# Reading a minibinder's interface with the arginine repressor

An arginine stands between leucines on one helix of the target, placing a positive charge beside a hydrophobic surface. That target is the arginine repressor, or a domain of it, and the binder is a 68-residue helical miniprotein. All structures and binding effects described here are computed, not measured.

Target sequence: MTENLTRAFKELLNQERFGSQSEIVDALKKQGFTGINQSKISRMLSKFGAVRTRNTKMEMVYCLPNELSVPNTSSPLKNLVLDVDHNAMLIVIKTTPGAAQLIARLLDSIGKSEGILGTIAGDDTIFVTPTNNKPIDELLQNIQRLFENTL

Starting binder: QRRFSLEDLEELAEEYIEEFERYDNEDIRRAAREARRMLEELKRDPTHERLARFARYMNSVFDMARRQ

Here is the predicted structure of the unmutated complex.
Amino acid sequence: MTENLTRAFKELLNQERFGSQSEIVDALKKQGFTGINQSKISRMLSKFGAVRTRNTKMEMVYCLPNELSVPNTSSPLKNLVLDVDHNAMLIVIKTTPGAAQLIARLLDSIGKSEGILGTIAGDDTIFVTPTNNKPIDELLQNIQRLFENTL
Amino acid sequence: QRRFSLEDLEELAEEYIEEFERYDNEDIRRAAREARRMLEELKRDPTHERLARFARYMNSVFDMARRQ
Repeated sequence: MTENLTRAFKELLNQERFGSQSEIVDALKKQGFTGINQSKISRMLSKFGAVRTRNTKMEMVYCLPNELSVPNTSSPLKNLVLDVDHNAMLIVIKTTPGAAQLIARLLDSIGKSEGILGTIAGDDTIFVTPTNNKPIDELLQNIQRLFENTL
Repeated sequence: QRRFSLEDLEELAEEYIEEFERYDNEDIRRAAREARRMLEELKRDPTHERLARFARYMNSVFDMARRQ
């Protein structure tokens, strides 16, 4: 039950549509969390480091900008890329929340010369297709080197 | 093979922002101006938190532009 509340809370903030704590309370009550109140939401916002940001409609909303990553002294692009793997036909890249489209477009910028035929990106997942003449294992290794994710 | 740098991402993002600032849609143009403000903040102090937030914001602008 508490795990379900935390999950629902994080999902709401990832929508970047809620500008007040009362809106968050109301949305959670609609999902069945009837014991929630603004005091508990205020503590959860603080606990998870929520900040205010401007969404694409220029509204100030709550979001969780860095819950999934650990800061370090260097901030290269490798920290946005969490995993790179393949299933023999497609390369799958997992990113931090919300980073997939920007990373996918960066990959597209090097394009067919590096064996990337195309990409499809969601919120945290990128599918990459190789060109006909690029072995998928070779493309995987090249992508890992681009982001230093050869661990 | 060279590695992607933060500068590579900043240059790419700047190109998209410039494109969006020319859209015939005021909501997209306004979102592009906010994205530019966030990019300038990122350039001055490139923390992981700012990078992640910028990437999420750009993702939303890409989605908005796609729905045109």

Each mutant is made from, and compared with, the working design, meaning the best one so far. Residues numbered up to 68 are the binder's, and higher numbers are the target's.

## 1. Phe62Asn

Phe62, in the binder's third helix, rests against target Gln101, Leu102 and Arg105. Would Phe62Asn be a step backward? Yes, predicted binding worsens sharply, and no reliable bound arrangement emerges. A small polar amide probably cannot replace the ring's broad cover over the leucine and its neighbors' carbon chains.

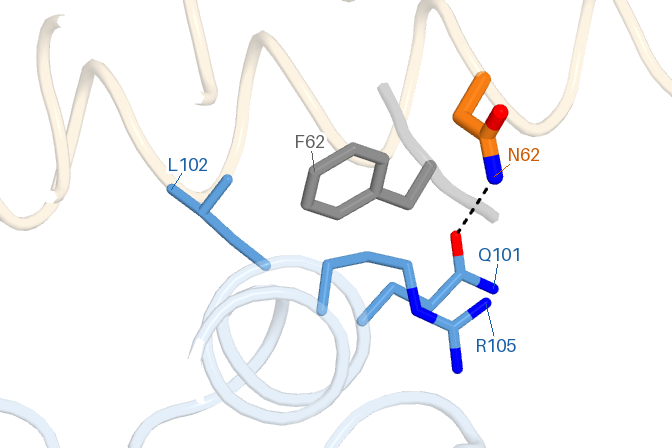
Phe62Asn beside Gln101, Leu102 and Arg105, with the old side chain gray, the new one orange and target residues blue. Throughout, dashed lines are the polar contacts of just the one model drawn; only those that persist from model to model count as bonds in the text.

## 2. Phe4Tyr/Tyr16Phe/Glu34Tyr

Phe4, in the N-terminal loop, nestles among target Leu106, Leu107, Ile110, Leu146 and Phe147. Tyr16, in the first helix, hydrogen-bonds to Arg105, while Glu34, in the second, has no lasting target contact. Does this trio improve predicted binding, or is it a liability? It's a serious liability, leaving the binder's placement uncertain. Burying one hydroxyl or removing another could be costly, but this mutant cannot separate the causes.

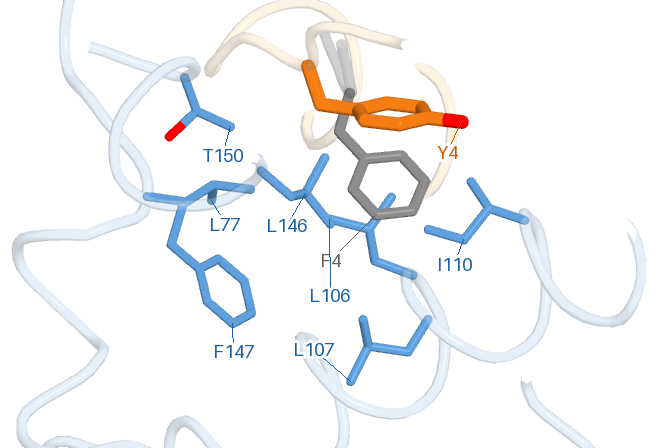
Phe4Tyr with target Leu106, Leu107, Ile110, Leu146 and Phe147.

## 3. Arg30Gln

Arg30, in the second helix, makes no consistent contact with the target. Does Arg30Gln weaken the modelled interaction? No, it is essentially unaffected. Gln30 also stays clear, which likely explains the indifference, although Arg2 picks up a contact with target Leu146. The substitution is not kept.

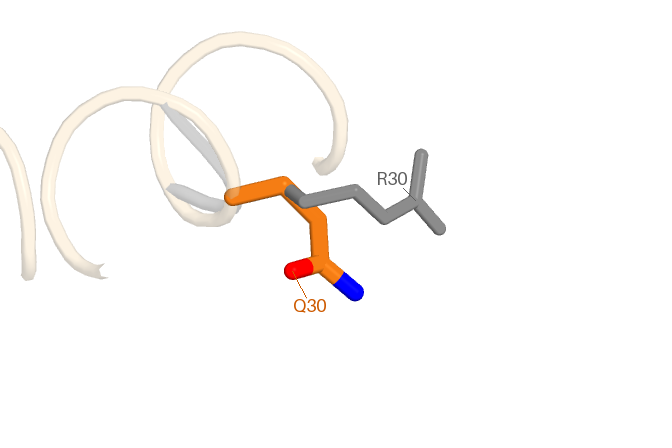
Arg30Gln, with no target residue near enough to show.

## 4. Phe4Leu

Phe4 occupies the target's hydrophobic cluster and shares a backbone hydrogen bond with Leu146. Is it correct to say that Phe4Leu outperforms the working design? Correct; it is predicted to bind better and becomes the working design. Leu4 gives up Leu107 but retains Leu106, Ile110, Leu146, Phe147 and the backbone bond, while Arg2 gains contact with Leu146. The smaller, more flexible side chain may settle more comfortably here.

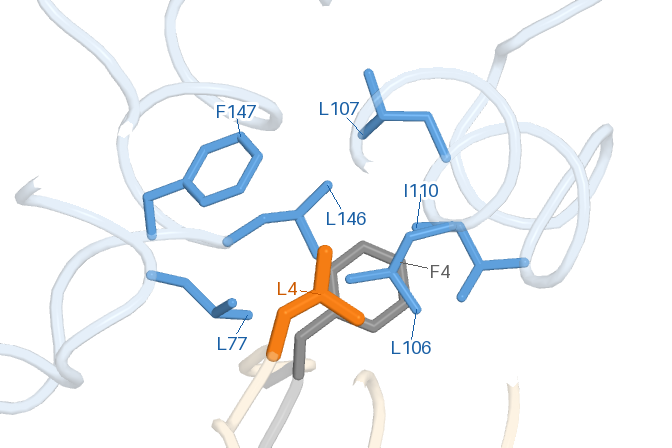
Phe4Leu among target Leu106, Leu107, Ile110, Leu146 and Phe147.

## 5. Tyr16Phe/Ala55Lys/Phe62Ala

Tyr16 bonds to target Arg105, Ala55 in the third helix meets Ala99, and Phe62 covers Gln101, Leu102 and Arg105. Would changing all three be a step backward? Yes, a long one in the prediction, with no dependable complex. A lost hydrogen bond, a bulky charge in a close contact and a missing ring are all plausible causes.

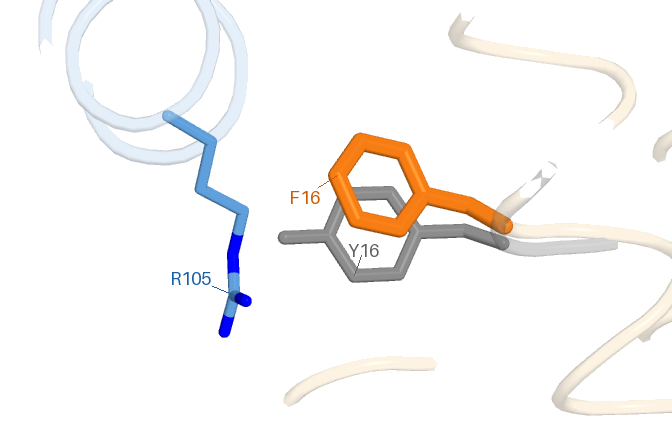
Tyr16Phe beside target Arg105, overlaid on the earlier design's pose.

## 6. Arg2Val/Arg3Tyr/Leu9Phe

In the loop, Arg2 leans on target Leu146, and Arg3 hydrogen-bonds to the backbone of Arg145 and Glu148. Leu9, in the first helix, touches Leu77 and Leu102. Do these substitutions help or hurt? They hurt predicted binding badly, and the model finds no convincing placement. Disturbed loop contacts or crowding at position 9 could be responsible.

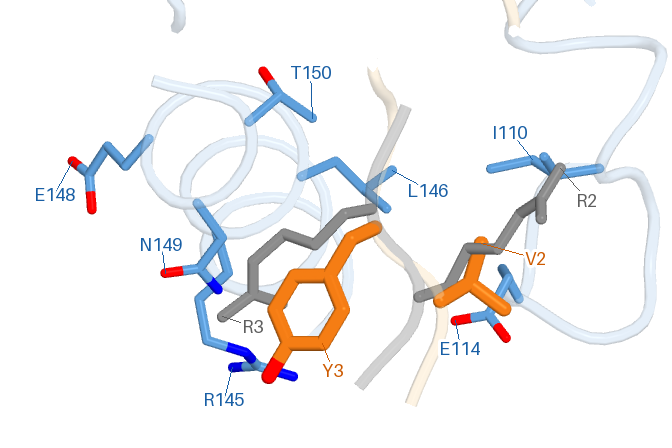
Arg2Val and Arg3Tyr near target Arg145, Leu146 and Glu148.

## 7. Leu4Ile/Leu9Tyr/Leu51Tyr

Leu4 sits in the cluster around target Leu146, Leu9 meets Leu77 and Leu102, and Leu51, in the third helix, meets Pro76 and Leu80. Does replacing these leucines weaken the computed interaction? Yes, greatly, and the docking becomes unreliable. Two large rings and a shifted branch may spoil the fit, though none can be blamed individually.

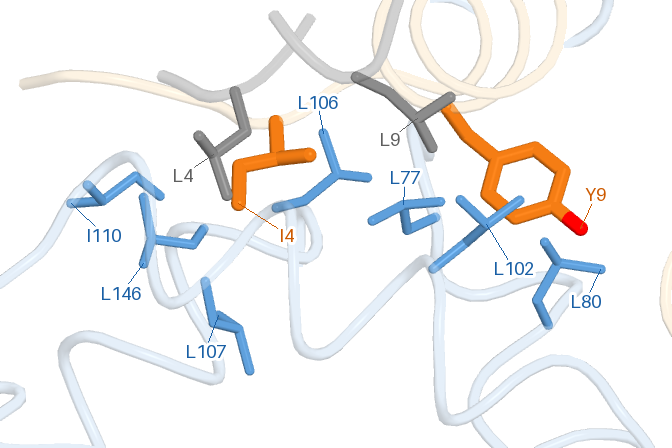
Leu4Ile and Leu9Tyr with target Leu77, Leu102, Leu106 and Leu146.

## 8. Ala55Ile

The methyl group of Ala55 lies against target Ala99. Is it correct to say that Ala55Ile outperforms the working design? Incorrect; it is predicted to underperform by a wide margin, without a trustworthy pose. The helices probably approach too closely for a larger side chain, which also fits the earlier mutant containing Lys55.

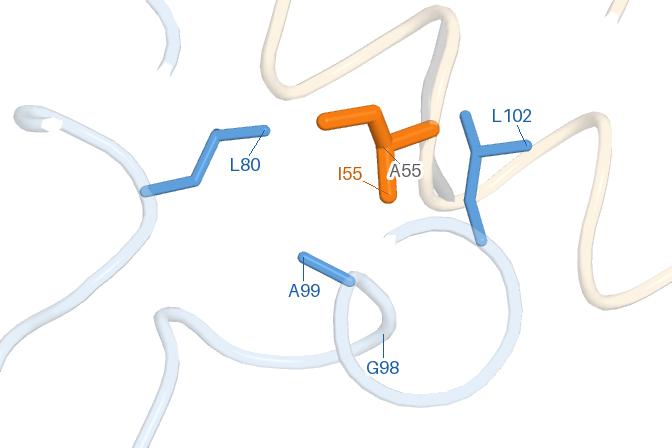
Ala55Ile near target Gly98, Ala99 and Leu102, overlaid on the earlier design's pose.

## 9. Tyr16Phe

Tyr16 both lies along target Arg105 and hydrogen-bonds to it. Would Tyr16Phe on its own be a step backward? Yes, modelled binding falls steeply and no clear pose remains. Only the hydroxyl is removed, suggesting that the arginine needs a polar partner here. This loss could suffice to explain mutants 2 and 5, without clearing their other substitutions.

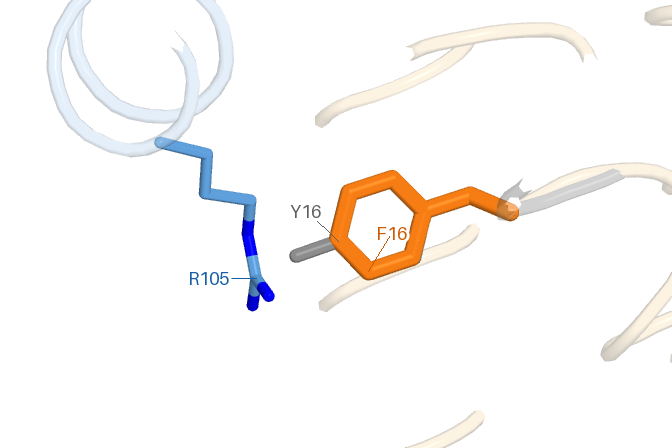
Tyr16Phe and target Arg105, overlaid on the earlier design's pose.

## 10. Leu9Phe

Leu9 fits against target Leu77 and Leu102. Does Leu9Phe alone improve predicted binding, or is it a liability? It's a major liability, and the binder cannot be placed with assurance. A rigid ring likely crowds a space suited to leucine, consistent with the earlier combinations carrying Phe9 or Tyr9.

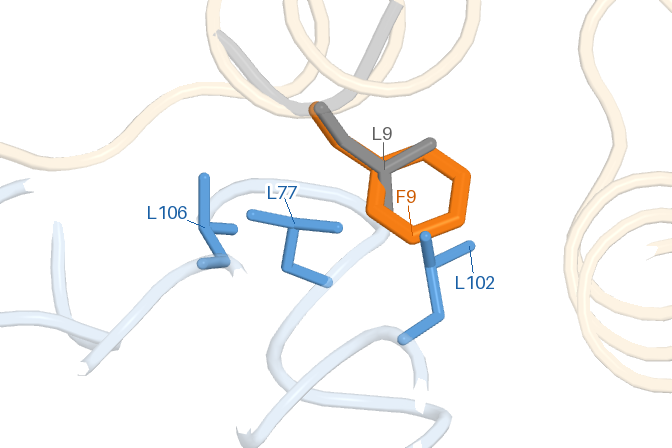
Leu9Phe near target Leu77, Leu102 and Leu106, overlaid on the earlier design's pose.

## 11. Arg2Tyr

Arg2 reaches from the loop to target Leu146. Does Arg2Tyr weaken the predicted interaction? Yes, severely, leaving no credible bound structure. The modest contact at stake does not explain so large an effect.

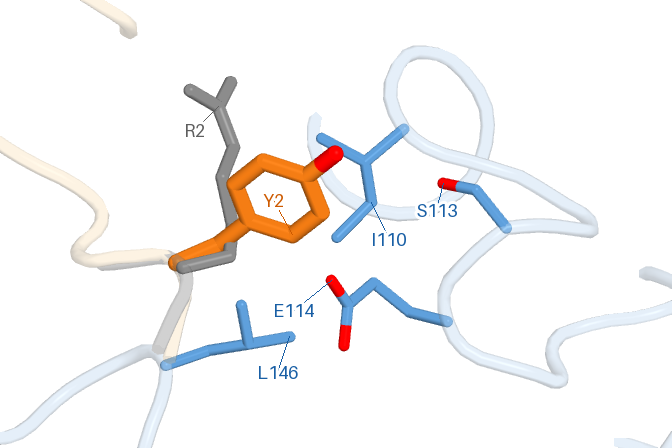
Arg2Tyr near target Ile110, Glu114 and Leu146, overlaid on the earlier design's pose.

## 12. Tyr16Glu

Tyr16 offers its ring and hydroxyl to target Arg105. Is it correct to say that Tyr16Glu outperforms the working design? Incorrect; predicted binding is on par, and the working design stands. Glu16 still lies against Arg105 and now forms a salt bridge with it. Since glutamate is tolerated and phenylalanine is not, an oxygen that pairs with the arginine appears to matter more than a ring.

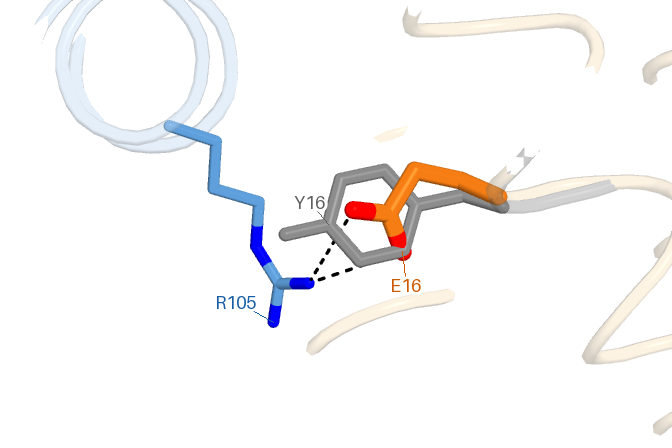
Tyr16Glu beside target Arg105, with the old binder overlaid on the new pose.

## 13. Arg2Gln/Leu4Trp/Arg56Lys

Arg2 touches target Leu146, Leu4 fills the adjoining cluster, and Arg56, in the third helix, rests on Pro97 and Gly98. Would this set be a step backward? Yes, the prediction is far poorer, with no settled binding mode. Tryptophan may be too big where leucine beats phenylalanine, but the other substitutions may contribute.

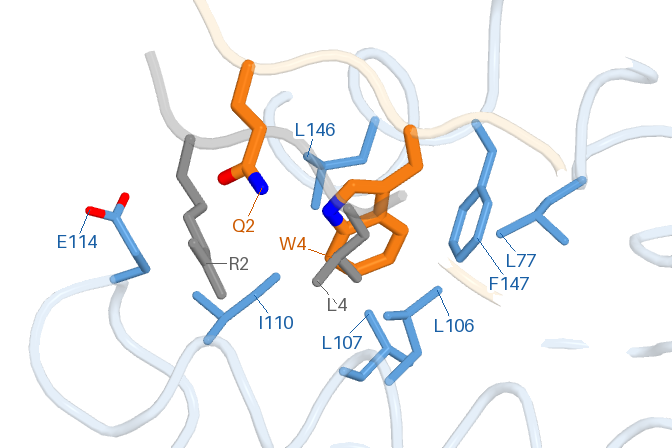
Leu4Trp and Arg2Gln near target Leu106, Ile110, Leu146 and Phe147.

## 14. Leu12Val

Leu12, in the first helix, presses against target Arg105 and Leu106. Does Leu12Val improve binding, or is it a liability? It improves predicted binding and is carried forward. Val12 keeps both contacts, and Leu9 now reaches Leu106 too. The shorter side chain may let the helix sit more snugly.

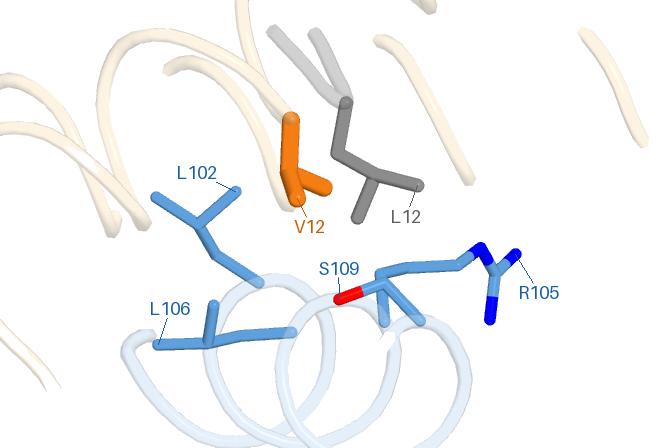
Leu12Val with target Leu102, Arg105, Leu106 and Ser109.

## 15. Asp8Trp/Phe62Gln/Asp63Gln

Asp8, in the first helix, only grazes target Leu106. Phe62 covers Gln101, Leu102 and Arg105, and its neighbor Asp63 hydrogen-bonds to Gln101. Does this combination weaken the modelled interaction? Yes, drastically, and the resulting pose is too doubtful to interpret. Losing the Phe62 ring is a reasonable suspect given Phe62Asn, but it is not isolated here.

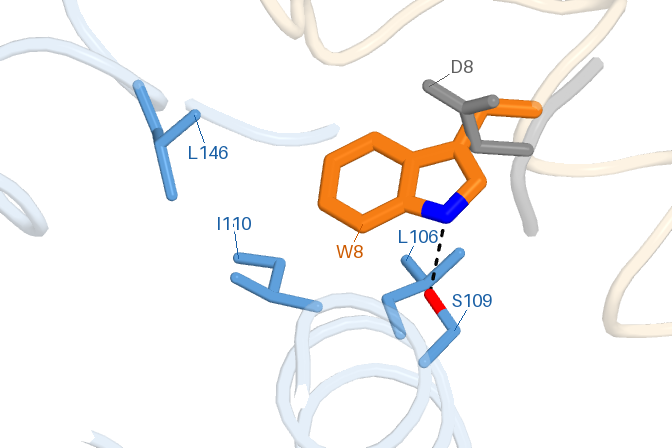
Asp8Trp near target Leu106, Ser109, Ile110 and Leu146.

## 16. Arg2Met/Ser5Gln/Asn59Glu

In the loop, Arg2 contacts target Leu146 and Ser5 brushes Leu77. Asn59, in the third helix, lies on Gly98 and hydrogen-bonds to Gln101. Is it correct to say that this mutant outperforms the working design? Incorrect; it is predicted to fall far short and has no well-defined placement. Glu59 might be repelled by nearby target Asp123, though position 2 has also shown itself sensitive.

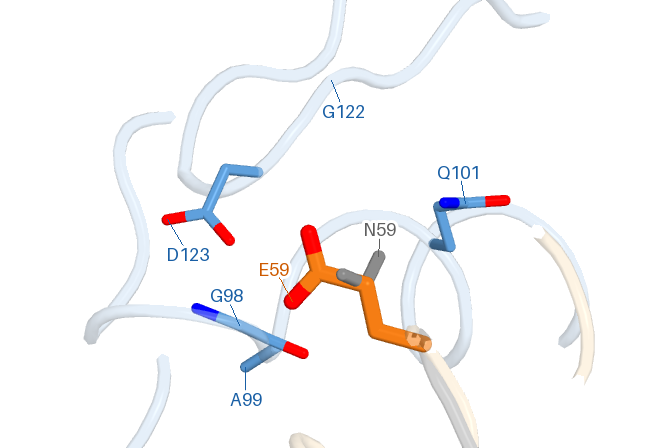
Asn59Glu near target Gly98, Gln101 and Asp123, overlaid on the earlier design's pose.

## 17. Arg3Pro/Tyr16Glu/Ala52Gln

Arg3 now only skims target Arg145, Leu146, Glu148 and Asn149. Tyr16 bonds to Arg105, and Ala52, in the third helix, just reaches Leu80. Would these substitutions be a step backward? No, a predicted step forward, and all three join the working design.

Pro3 rests on Glu148, Glu16 forms its salt bridge with Arg105, and Gln52 hydrogen-bonds to Thr96 and the backbone of Pro97. Arg2 loses its hold on Leu146. Because Tyr16Glu was neutral alone, the gain may come from a stiffer loop or the new hydrogen bonds, but neither is tested separately.

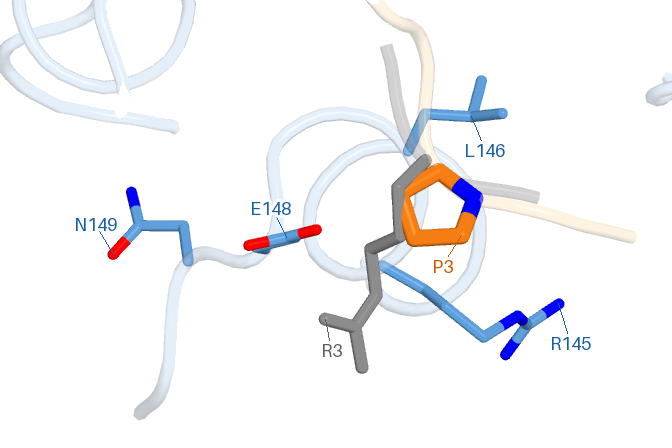
Arg3Pro beside target Arg145, Leu146, Glu148 and Asn149.

## 18. Val12Lys/Ala13Thr/Asp63Glu

Val12 contacts target Arg105 and Leu106, neighboring Ala13 lightly meets Leu102, and Asp63 bonds to Gln101. Does this trio improve predicted binding, or is it a liability? It's a liability, though a milder one than the earlier losses.

Lys12 trades valine's partners for Ser109, Thr13 presses on Leu102, and Glu63 loses the hydrogen bond. Leu4, Leu6 and Met58 gain contacts, while Leu51, Ala55 and Arg56 lose theirs with Leu77, Ala99 and Gly98, respectively. The binder seems to shift, perhaps because lysine is ill-suited beside Arg105 or glutamate is too long to pair with Gln101.

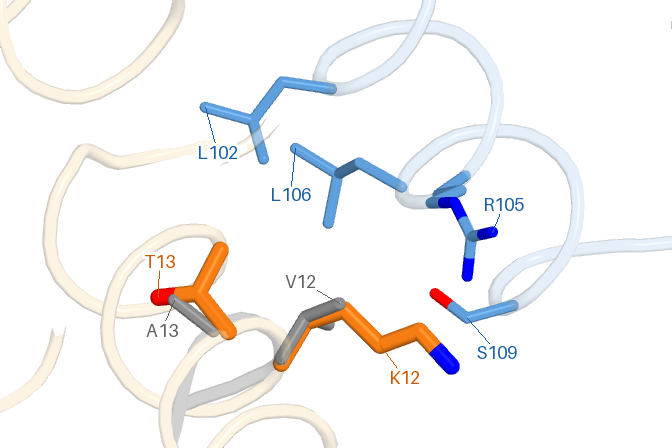
Val12Lys and Ala13Thr near target Leu102, Arg105, Leu106 and Ser109, with the old binder overlaid on the new pose.

## 19. Gln1Ser/Glu15Arg/Asp63Asn

Gln1, at the binder's tip, lies against target Glu114 and Leu146. Glu15, in the first helix, has no stable target contact, and Asp63 bonds to Gln101. Does this set weaken the interaction? No, the predicted interaction tightens, and all three substitutions are kept. Ser1 hydrogen-bonds to Glu114, Arg15 grazes Ser109, and Asn63 preserves the Gln101 bond without a charge. The added hydrogen bond may help, but the credit belongs to the set.

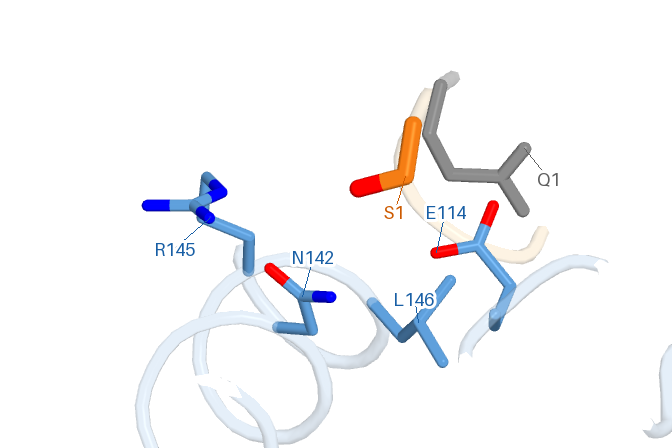
Gln1Ser near target Glu114, Arg145 and Leu146.

## The resulting design

Mutant 19 is the best overall, with a confidently modelled interface and far better predicted binding than the starting binder. It carries Gln1Ser/Arg3Pro/Phe4Leu/Leu12Val/Glu15Arg/Tyr16Glu/Ala52Gln/Asp63Asn.

Final binder: SRPLSLEDLEEVAEREIEEFERYDNEDIRRAAREARRMLEELKRDPTHERLQRFARYMNSVFNMARRQ

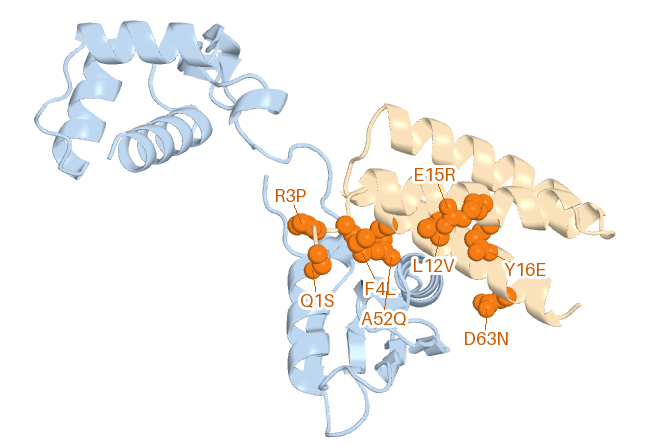
The final complex, with the target pale blue, the binder pale orange and side chains that differ from the start shown as orange spheres.

## What this target wants

The predictions favor compact hydrophobic side chains over the target's leucine-rich surface. Binder Leu4 suits Leu106, Leu146 and Phe147 while keeping its backbone bond to Leu146. Leu9 suits Leu77, Leu102 and Leu106, and valine is preferred to leucine at position 12. Position 55 favors a small alanine opposite Ala99, whereas position 62 favors a phenylalanine across Gln101, Leu102 and Arg105. Leu51 and Phe54 extend the hydrophobic contact, though neither is varied alone.

Around this core, the predictions favor polar partners. Target Arg105 accepts either tyrosine or glutamate at binder position 16. Ser1 pairs with Glu114, Gln52 with Thr96, Asn59 with Gln101 and Asp123, and Asn63 with Gln101, although the evidence for these comes only from combined substitutions.

The clearest things to avoid, on the computed evidence, are a ring at position 9, a side chain with no polar group at 16, extra bulk at 55, a small polar residue at 62 and, for reasons the contacts leave unclear, tyrosine at 2.